# Side-chain changes in a minibinder directed at a bacterial RES domain protein

The target was a bacterial RES domain-containing protein, of which the sequence used may represent a single domain. Its site comprised a stretch of strand with backbone available for pairing, an adjacent helix, and the surrounding loops.

Target sequence: MHVPRWAWAPTSGLGAARQGGRLNRAGVEALYLALDTETAIAEFQQAAALLPPATLVTYQLTLDKVVDFRAGFTPDWNPLWQDLSCDWRAMVFDDNVEPPTWVISDMCIAKGYKGILFPSSALAGGNNLVIFNSSIVATDKLEIFDPKGDLPKNQASWP

Starting minibinder, 78 residues: STVKIKIAFAVLPPPDESSEDEFEFKVVGPLPEGYENVESFEELVERVREILEKRFVEELGYEISFNPERNVFRLRRR

Predicted structure:
């Protein structure tokens, strides 16, 4: 089963939970966003090996307790942060080794951080935001901006 | 330590499968107003067209069309 139509949710991190991502171990919900459209498209270009259909969407946010790593590593950071740009895919899928970035995200989640801002590897100068869905609370805002209702709410709305 | 990020973006897969030779790329609009460094929606659509044309039409031989009412690119491999 691909993605069940009624379970599809653009604010969900369940896709990244299936096999893990750069900053979430398998089983942990995480939503990966870019801070501008150019970076979002560059991440798509880097990830889209051959195919899937795609939809570019805009999110509106209000979050606190987000770690800001956009300026990169300094000695003030836990040394694990030096390895944020590691080849996590090769470590997980080829070497069967836990990447240090999964330890970073576990520590952040355990401390109640809602996400991490970090430099994009897909576009120099671009930045990403990973959100840990388990840390989101009712006073936070994490919503798509779709005033015309263009995104499907269920499978019947997709062409 | 509240970081003031008010707007972000992602490219998402659709809920359904595409055919093996055809796929869509949708751009959800409009873009919200009042955010610095957010391009116009028309500029975004044109940039997406340029990327898709380079990556899929020029390099892979896809055909491309655009539906301006739905803001959807459709790409078909021959």
């Amino acid at each position: 089963m691909h993605v069940p139509r009624w379970a599809w949710a653009p604010t969900s991190g369940l896709g990244a939970a299936r096999q893990g991502g750069r900053l979430n171990r398998a089983g942990v919900e995480a939503l990966y966003l870019a801070l501008d459209t150019e970076t979002a498209i560059a991440e798509f270009q880097q990830a889209a090996a051959l195919l899937p259909p795609a939809t570019l969407v805009t999110y509106q946010l209000t979050l606190d307790k987000v770690v800001d790593f956009r300026a990169g590593f300094t000695p003030d950071w836990n040394p694990l942060w030096q390895d944020l740009s590691c080849d996590w895919r090769a470590m997980v899928f080829d070497d069967n080794v836990e990447p240090p970035t999964w330890v970073i995200s576990d520590m952040c989640i355990a401390k109640g951080y809602k996400g991490i801002l970090f430099p994009s590897s897909a576009l120099a100068g671009g930045n990403n935001l990973v959100i840990f869905n388990s840390s989101i609370v009712a006073t936070d805002k994490l919503e798509i901006f779709d005033p015309k209702g263009d995104l499907p709410k269920n499978q019947a709305s997709w062409p | 330590s509240t970081v003031k990020i008010k707007i972000a973006f992602a490219v998402l897969p659709p809920p359904d499968e595409s055919s093996e030779d055809e796929f869509e790329f949708k751009v959800v609009g409009p873009l919200p107003e009042g955010y610095e460094n957010v391009e116009s929606f028309e500029e975004l659509v044109e940039r997406v067209r340029e990327i898709l044309e380079k990556r899929f039409v020029e390099e892979l031989g896809y055909e491309i069309s655009f539906n301006p009412e739905r803001n959807v690119f459709r790409l078909r491999r021959r």

All structures and outcomes here were computed, and none was measured. Each candidate applied two changes to the incumbent, the best design up to that point, so explanations involving a single change are inferences. Residues belong to the binder unless marked as the target's.

## 1. Positions 23 and 35

The first candidate had tyrosine in place of Phe23, which lay against target Leu51, Pro52 and Pro53, and isoleucine in place of Tyr35, which hydrogen-bonded to target Gln60. In the prediction, these changes left the binder binding about as tightly. Tyr23 retained only target Pro53 and Ile35 had no stable partner, suggesting that the hydrogen bond was dispensable. The starting design remained the incumbent.

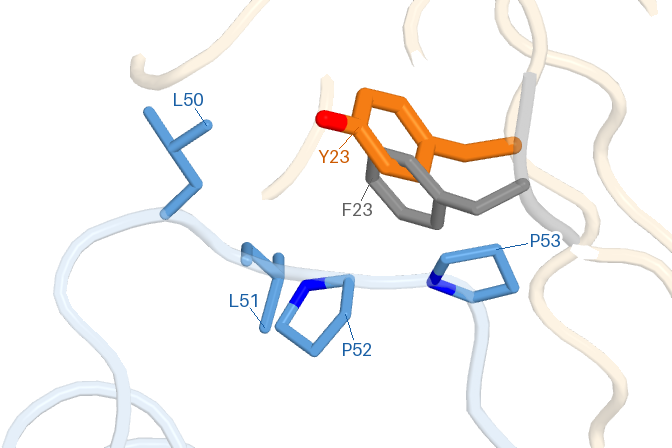
Tyrosine (new, orange) in place of Phe23 (old, gray), beside target Leu51, Pro52 and Pro53 (blue). Throughout, dashed lines are the polar contacts of just the one model drawn; the description keeps to bonds found in a majority of the models.

## 2. Positions 1 and 25

Alanine was put in place of both Ser1, which grazed target Val66, and Phe25, a second-strand residue resting on target Ala54 and Leu56. What this produced was much weaker predicted binding. The binder could not be placed reliably on the target, so no new contacts could be assigned. A methyl group may have been too small to fill the space at position 25.

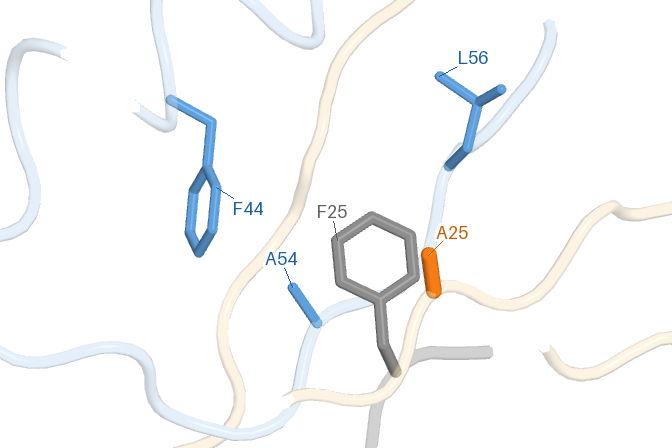
Alanine in place of Phe25, with target Phe44, Ala54 and Leu56.

## 3. Positions 12 and 17

This candidate carried tyrosine in place of Leu12, a first-strand residue touching target Trp8, Pro10 and Val57, and histidine in place of the unengaged Glu17. The computed hold on the target stayed about as it was, and the incumbent was kept. Tyr12 preserved the backbone bond to target Thr55, met target Ala7 and Val57, and hydrogen-bonded to target Tyr59, while His17 brushed target Pro53. The new contacts apparently balanced those lost.

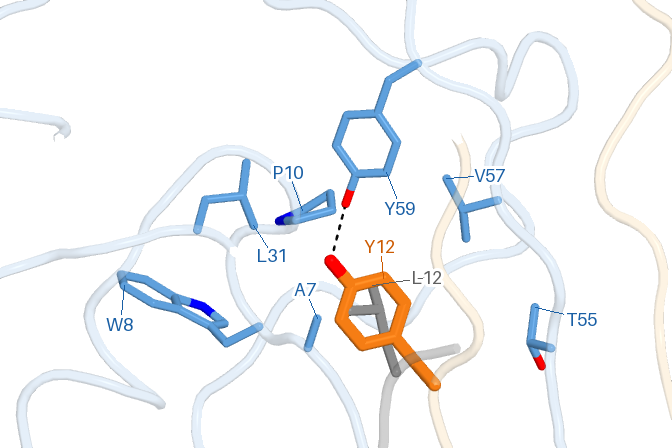
Tyrosine in place of Leu12, with target Ala7, Trp8, Pro10, Val57 and Tyr59.

## 4. Positions 17 and 25

Methionine stood in place of the free Glu17, and tyrosine in place of Phe25, the neighbour of target Ala54 and Leu56. The pair was predicted to leave the binder binding far less tightly. Tyr25 kept target Ala54 but lost target Leu56, and Met17 only skimmed target Pro53. The added hydroxyl may have been hard to accommodate among nonpolar side chains.

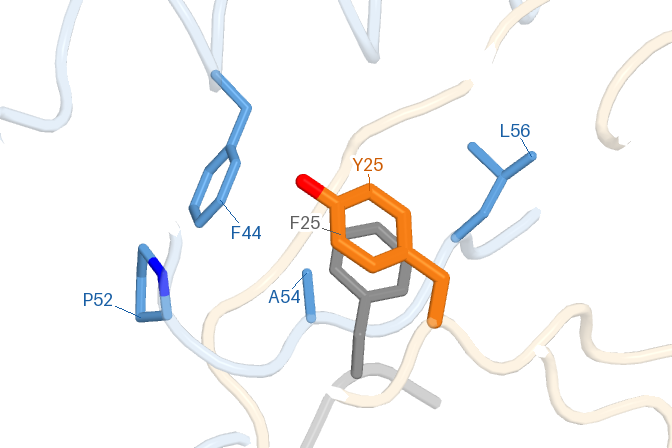
Tyrosine in place of Phe25, with target Phe44, Ala54 and Leu56.

## 5. Positions 2 and 25

Leucine was introduced in place of both Thr2, which touched target Asp64, and Phe25, which lay on target Ala54 and Leu56. What the leucines produced was tighter predicted binding, and this candidate became the incumbent. Leu2 reached target Lys65, Val67 and Tyr113, while Leu25 met target Ala54, Thr55 and the helix residue Ile41. A flexible aliphatic side chain may have fitted between strand and helix better than a ring, although the larger nonpolar surface at position 2 could also explain the gain.

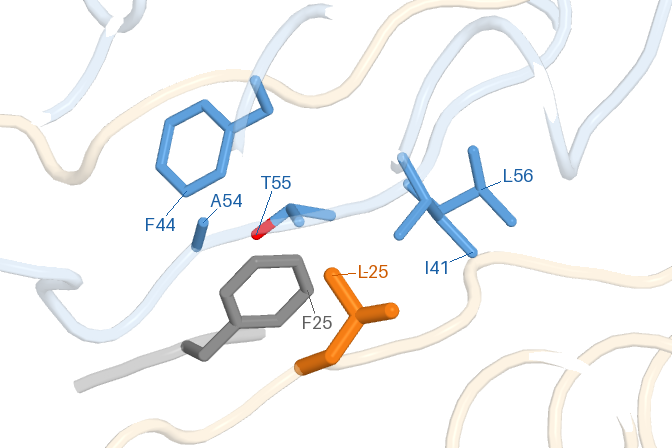
Leucine in place of Phe25, with target Ile41, Ala54, Thr55 and Leu56.

## 6. Positions 15 and 16

The loop after the first strand received leucine in place of Pro15, which touched target Ala7, and methionine in place of Asp16, which had no stable partner. This left the modelled hold much looser than the incumbent's. Leu15 met target Trp6 and Pro152 and Met16 grazed target Pro53, but Phe23, Glu24 and Val28 each lost a contact. Proline's rigidity may have helped position the following segment.

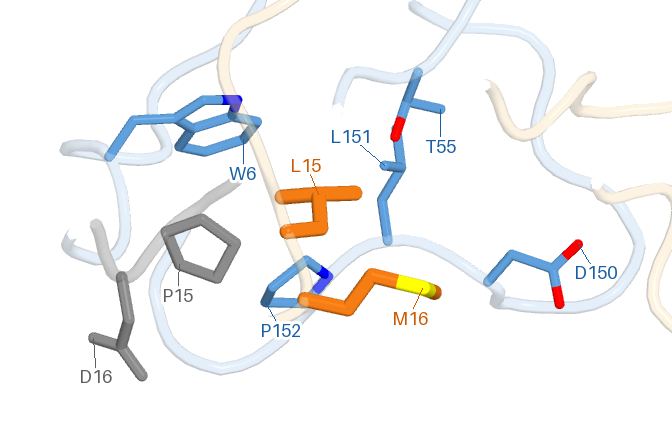
Leucine and methionine in place of Pro15 and Asp16 near target Trp6 and Pro152, with the old binder laid onto the new pose.

## 7. Positions 3 and 31

Isoleucine went in place of Val3, which contacted target Val66 and Asp68, and proline in place of Leu31, which brushed target Thr58 and Phe145. The binder was expected to bind much less tightly as a result. Ile3 lay against target Asp68 and Leu117 without the former backbone bond to target Val66, and Pro31 remained peripheral. Extra bulk may have disturbed backbone pairing, or proline may have strained its loop.

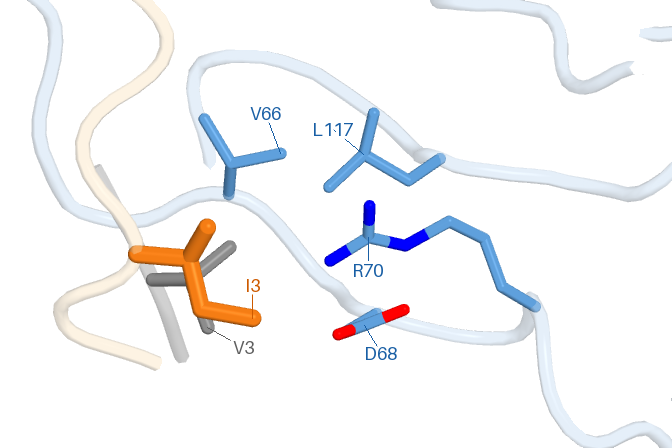
Isoleucine in place of Val3, with target Val66, Asp68 and Leu117.

## 8. Positions 12 and 25

This candidate had isoleucine in place of Leu12, then against target Pro10 and Val57, and phenylalanine in place of Leu25, against target Ile41, Ala54 and Thr55. What followed was far weaker computed binding. Ile12 exchanged target Pro10 for target Trp6 and Trp8, Phe25 touched target Leu56 instead of Thr55, and Phe23 lost target Phe44. The result was consistent with a preference for leucine at position 25, without isolating it.

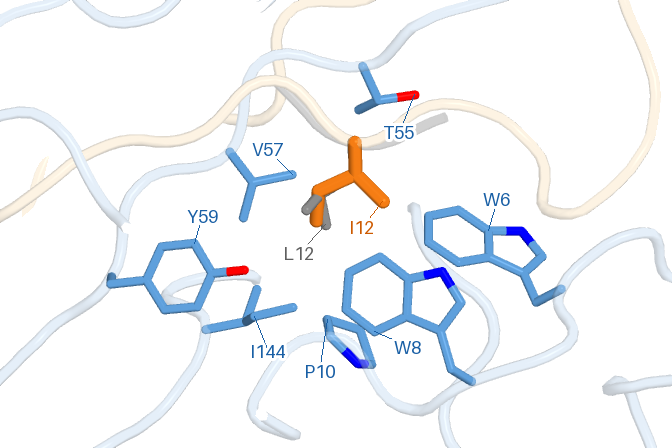
Isoleucine in place of Leu12, with target Trp6, Trp8, Pro10 and Val57.

## 9. Positions 23 and 56

Tryptophan was set in place of Phe23, which rested on target Phe44 and Leu51, and methionine in place of the helical Phe56, which met target Gln45 and Leu51. The changes left the predicted hold far looser. Trp23 kept its partners and added a hydrogen bond to the backbone of target Pro52, whereas Met56 lost target Gln45. The two phenylalanines may have enclosed target Leu51 more snugly.

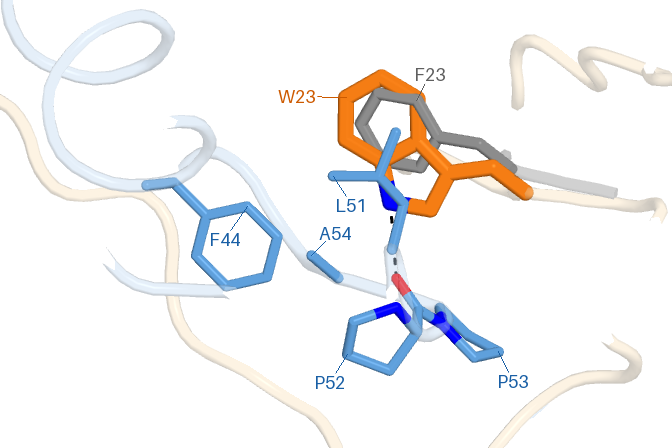
Tryptophan in place of Phe23, with target Phe44, Leu51 and Pro52.

## 10. Positions 24 and 56

Valine appeared in place of Glu24, which touched target Pro53, and alanine in place of Phe56, beside target Gln45 and Leu51. According to the prediction, this left the binder binding less tightly. Val24 retained only its backbone bond to target Ala54, Ala56 made no lasting contact, and Leu25 lost target Ile41. Removing the ring probably cost useful packing near the target helix.

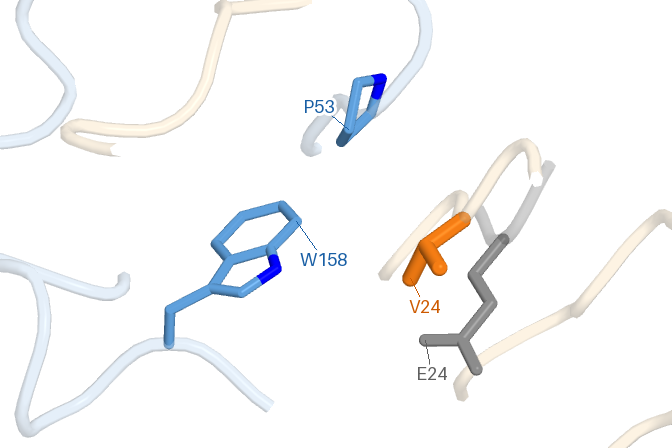
Valine in place of Glu24, with target Pro53 and Trp158.

## 11. Positions 5 and 24

Valine was put in place of Ile5, which lay among target Leu61, Val66 and Leu117, and aspartate in place of Glu24, beside target Pro53. What these shorter side chains produced was tighter modelled binding, and the candidate became the incumbent. Val5 kept the same partners, and both positions kept their backbone bonds. Asp24 and Lys26 now touched target Trp158, and Asp16 reached target Gln155, so closer engagement of the target's C-terminal tail was a plausible cause.

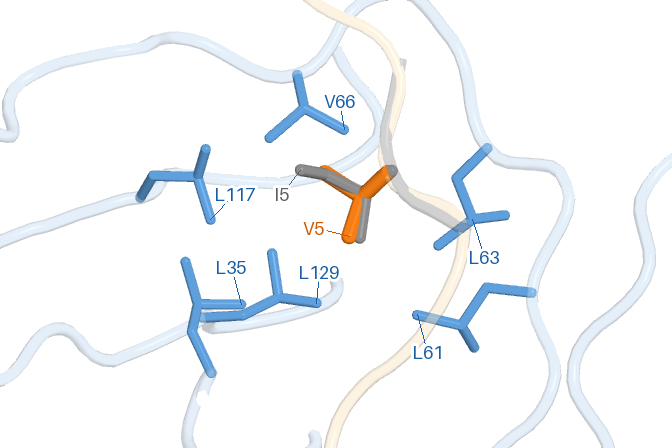
Valine in place of Ile5, with target Leu61, Leu63, Val66 and Leu117.

## 12. Positions 20 and 44

This candidate carried proline in place of Glu20, which skimmed target Leu50, and histidine in place of the helical Leu44, which touched target Thr37. Against the incumbent, the computed hold was much looser. Both new residues kept those partners, but Pro14, Pro15 and Asp16 lost contacts. Proline may have reshaped that loop, or the polar histidine may have suited a packed position poorly.

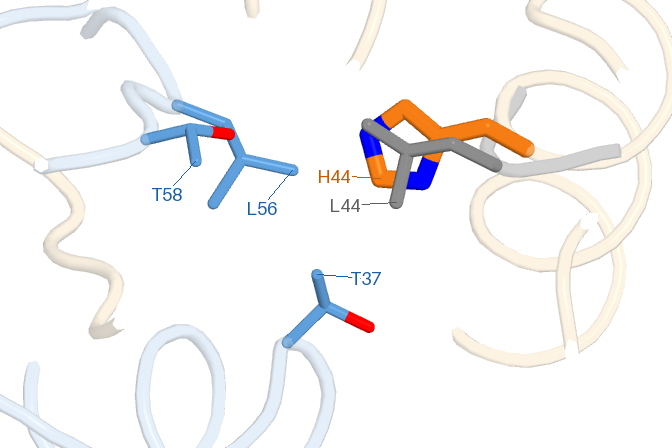
Histidine in place of Leu44, with target Thr37, Leu56 and Thr58.

## 13. Positions 1 and 32

Histidine stood in place of Ser1, whose backbone bonded to target Asp68, and tryptophan in place of Pro32, which lay on target Thr58, Gln60 and Phe145. These were predicted to leave the binder binding far less tightly. His1 added target Trp77, but Trp32 lost target Gln60, and Asp16 and Asp24 parted from the target's tail. The bulky indole may have shifted the binder's seating.

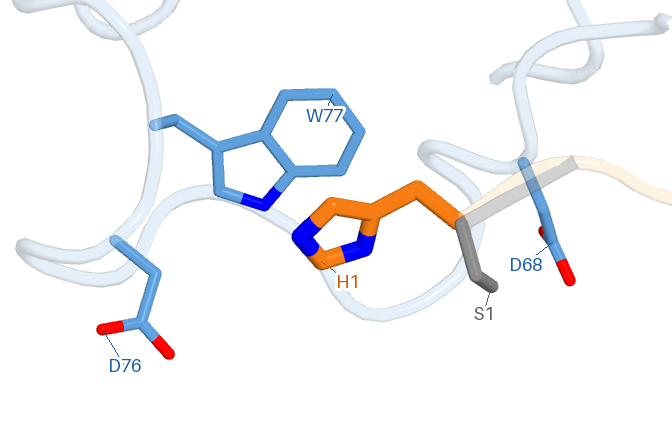
Histidine in place of Ser1, with target Asp68, Asp76 and Trp77.

## 14. Positions 6 and 28

Phenylalanine went in place of Lys6, whose backbone bonded to target Leu61, and isoleucine in place of Val28, which met target Thr55, Val57, Asp146 and Asp150. What the pair produced was weaker predicted binding. Phe6 packed against target Leu35, Leu61 and Leu129, but Ile28 lost target Val57, and Ser1 and Leu2 gave up contacts. Burying the ring may have displaced the binder's N-terminus.

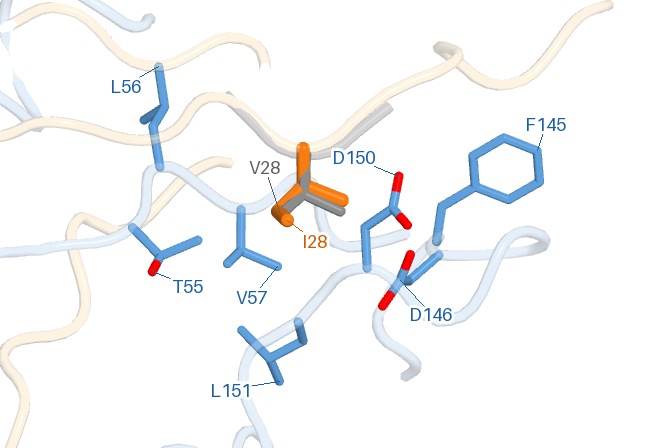
Isoleucine in place of Val28, with target Thr55, Val57, Asp146 and Asp150.

## 15. Positions 30 and 55

Isoleucine was set in place of Pro30, which touched target Pro147, and leucine in place of Arg55, which formed a salt bridge with target Glu38 and hydrogen-bonded to target Gln45. This left the modelled hold far looser. Ile30 moved to target Phe145. Leu55 met target Ile41 and Ala42 and bonded to target Gln45 through its backbone, but nonpolar packing probably could not replace the charge pair.

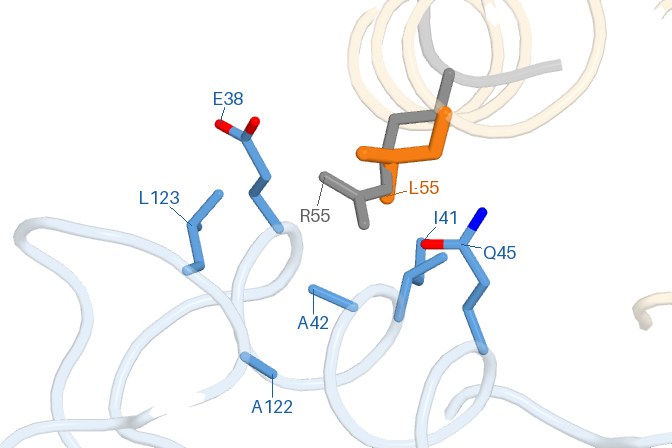
Leucine in place of Arg55, with target Glu38, Ile41, Ala42 and Gln45.

## 16. Positions 5 and 22

This candidate had lysine in place of Val5, which sat among target Leu61, Val66 and Leu117, and arginine in place of Glu22, which grazed target Leu51, Pro52 and Pro53. The binder was expected to bind about as tightly, and the incumbent was kept. Lys5 gave up that packing and bonded through its backbone to target Leu61 and Thr62, while Arg22 stayed marginal. New backbone bonds from Ser1 to target Lys65 and Val66 suggested a compensating shift in register.

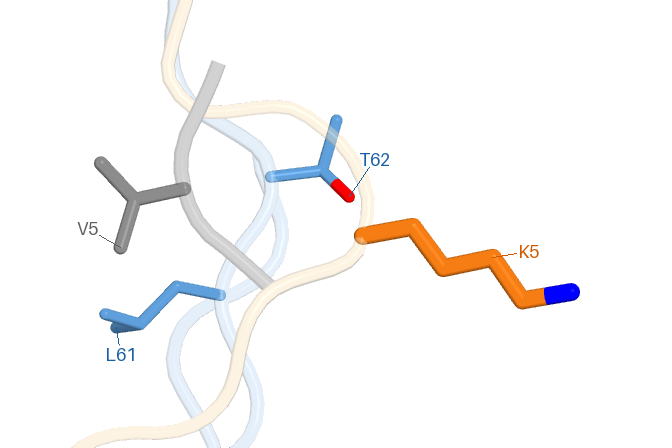
Lysine in place of Val5 near target Leu61 and Thr62, with the old binder laid onto the new pose.

## 17. Positions 6 and 54

Tryptophan appeared in place of Lys6, the backbone partner of target Leu61, and tyrosine in place of Lys54, which formed a salt bridge with target Glu38. What resulted was much weaker computed binding. Trp6 lay against target Leu61, Arg70 and Leu117, but Ser1 and Leu2 lost contacts, as they had with phenylalanine here. Tyr54 found no stable partner, and the missing salt bridge probably added to the cost.

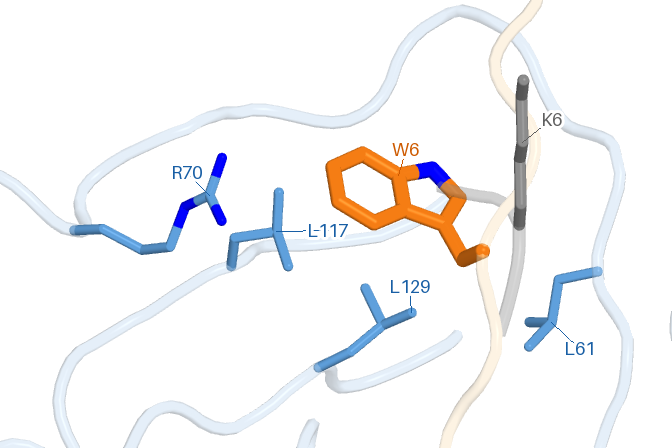
Tryptophan in place of Lys6, with target Leu61, Arg70 and Leu117.

## 18. Positions 5 and 13

Isoleucine was put in place of Val5, among target Leu61, Val66 and Leu117, and leucine in place of Pro13, which brushed target Phe44 and Pro53. The changes left the predicted hold much looser than the incumbent's. Ile5 met target Leu35 and Leu117 without the backbone bond to target Leu63, and Leu13 packed against target Phe44 and Pro52. Since earlier incumbents had carried Ile5, losing the proline's constraint may have contributed.

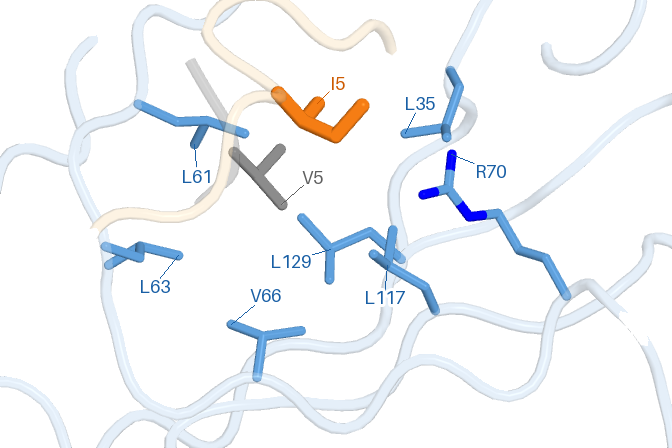
Isoleucine in place of Val5, with target Leu35, Leu61, Leu63 and Leu117.

## The resulting design and the target's preferences

The best design was candidate 11, which carried Leu2, Val5, Asp24 and Leu25 and was predicted to bind far more tightly than the starting design.

Final sequence: SLVKVKIAFAVLPPPDESSEDEFDLKVVGPLPEGYENVESFEELVERVREILEKRFVEELGYEISFNPERNVFRLRRR

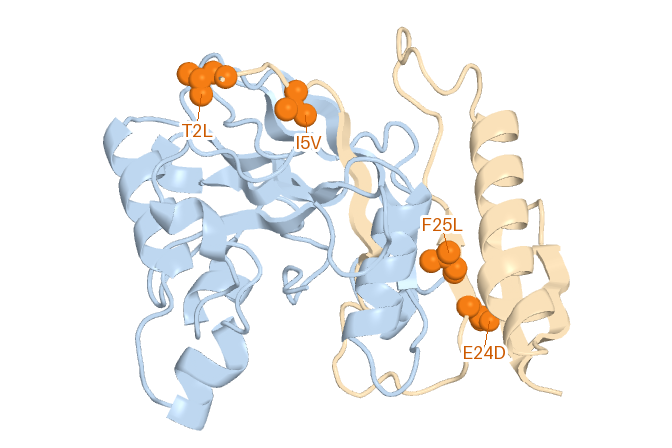
The final complex, with the target pale blue, the binder pale orange and side chains differing from the start as orange spheres.

The predictions favored a binder whose residues 1 to 12 and 24 to 28 paired extensively with the target backbone. Nonpolar side chains supported that pairing, including the unvaried Phe9 and Val11 beside the target helix. The preferred combinations had leucine at positions 2 and 25, valine at 3, 5 and 28, aspartate at 24 near the target's tail, and phenylalanine at 23 and 56 around target Leu51. Lys54 and Arg55 supplied positive charge opposite target Glu38. Tyrosine at 12 or 23 and lysine at 5 appeared tolerable.

Predicted binding fell in candidates with alanine or an aromatic ring introduced at 25, an aromatic residue at 6, a smaller residue at 56, a neutral residue at 54 or 55, or a replacement for proline at 13, 15, 30 or 32. None of these changes was tested alone. Taken together, the predictions favored compact side chains that preserved backbone pairing and loop shape over bulkier ones that gained local contacts.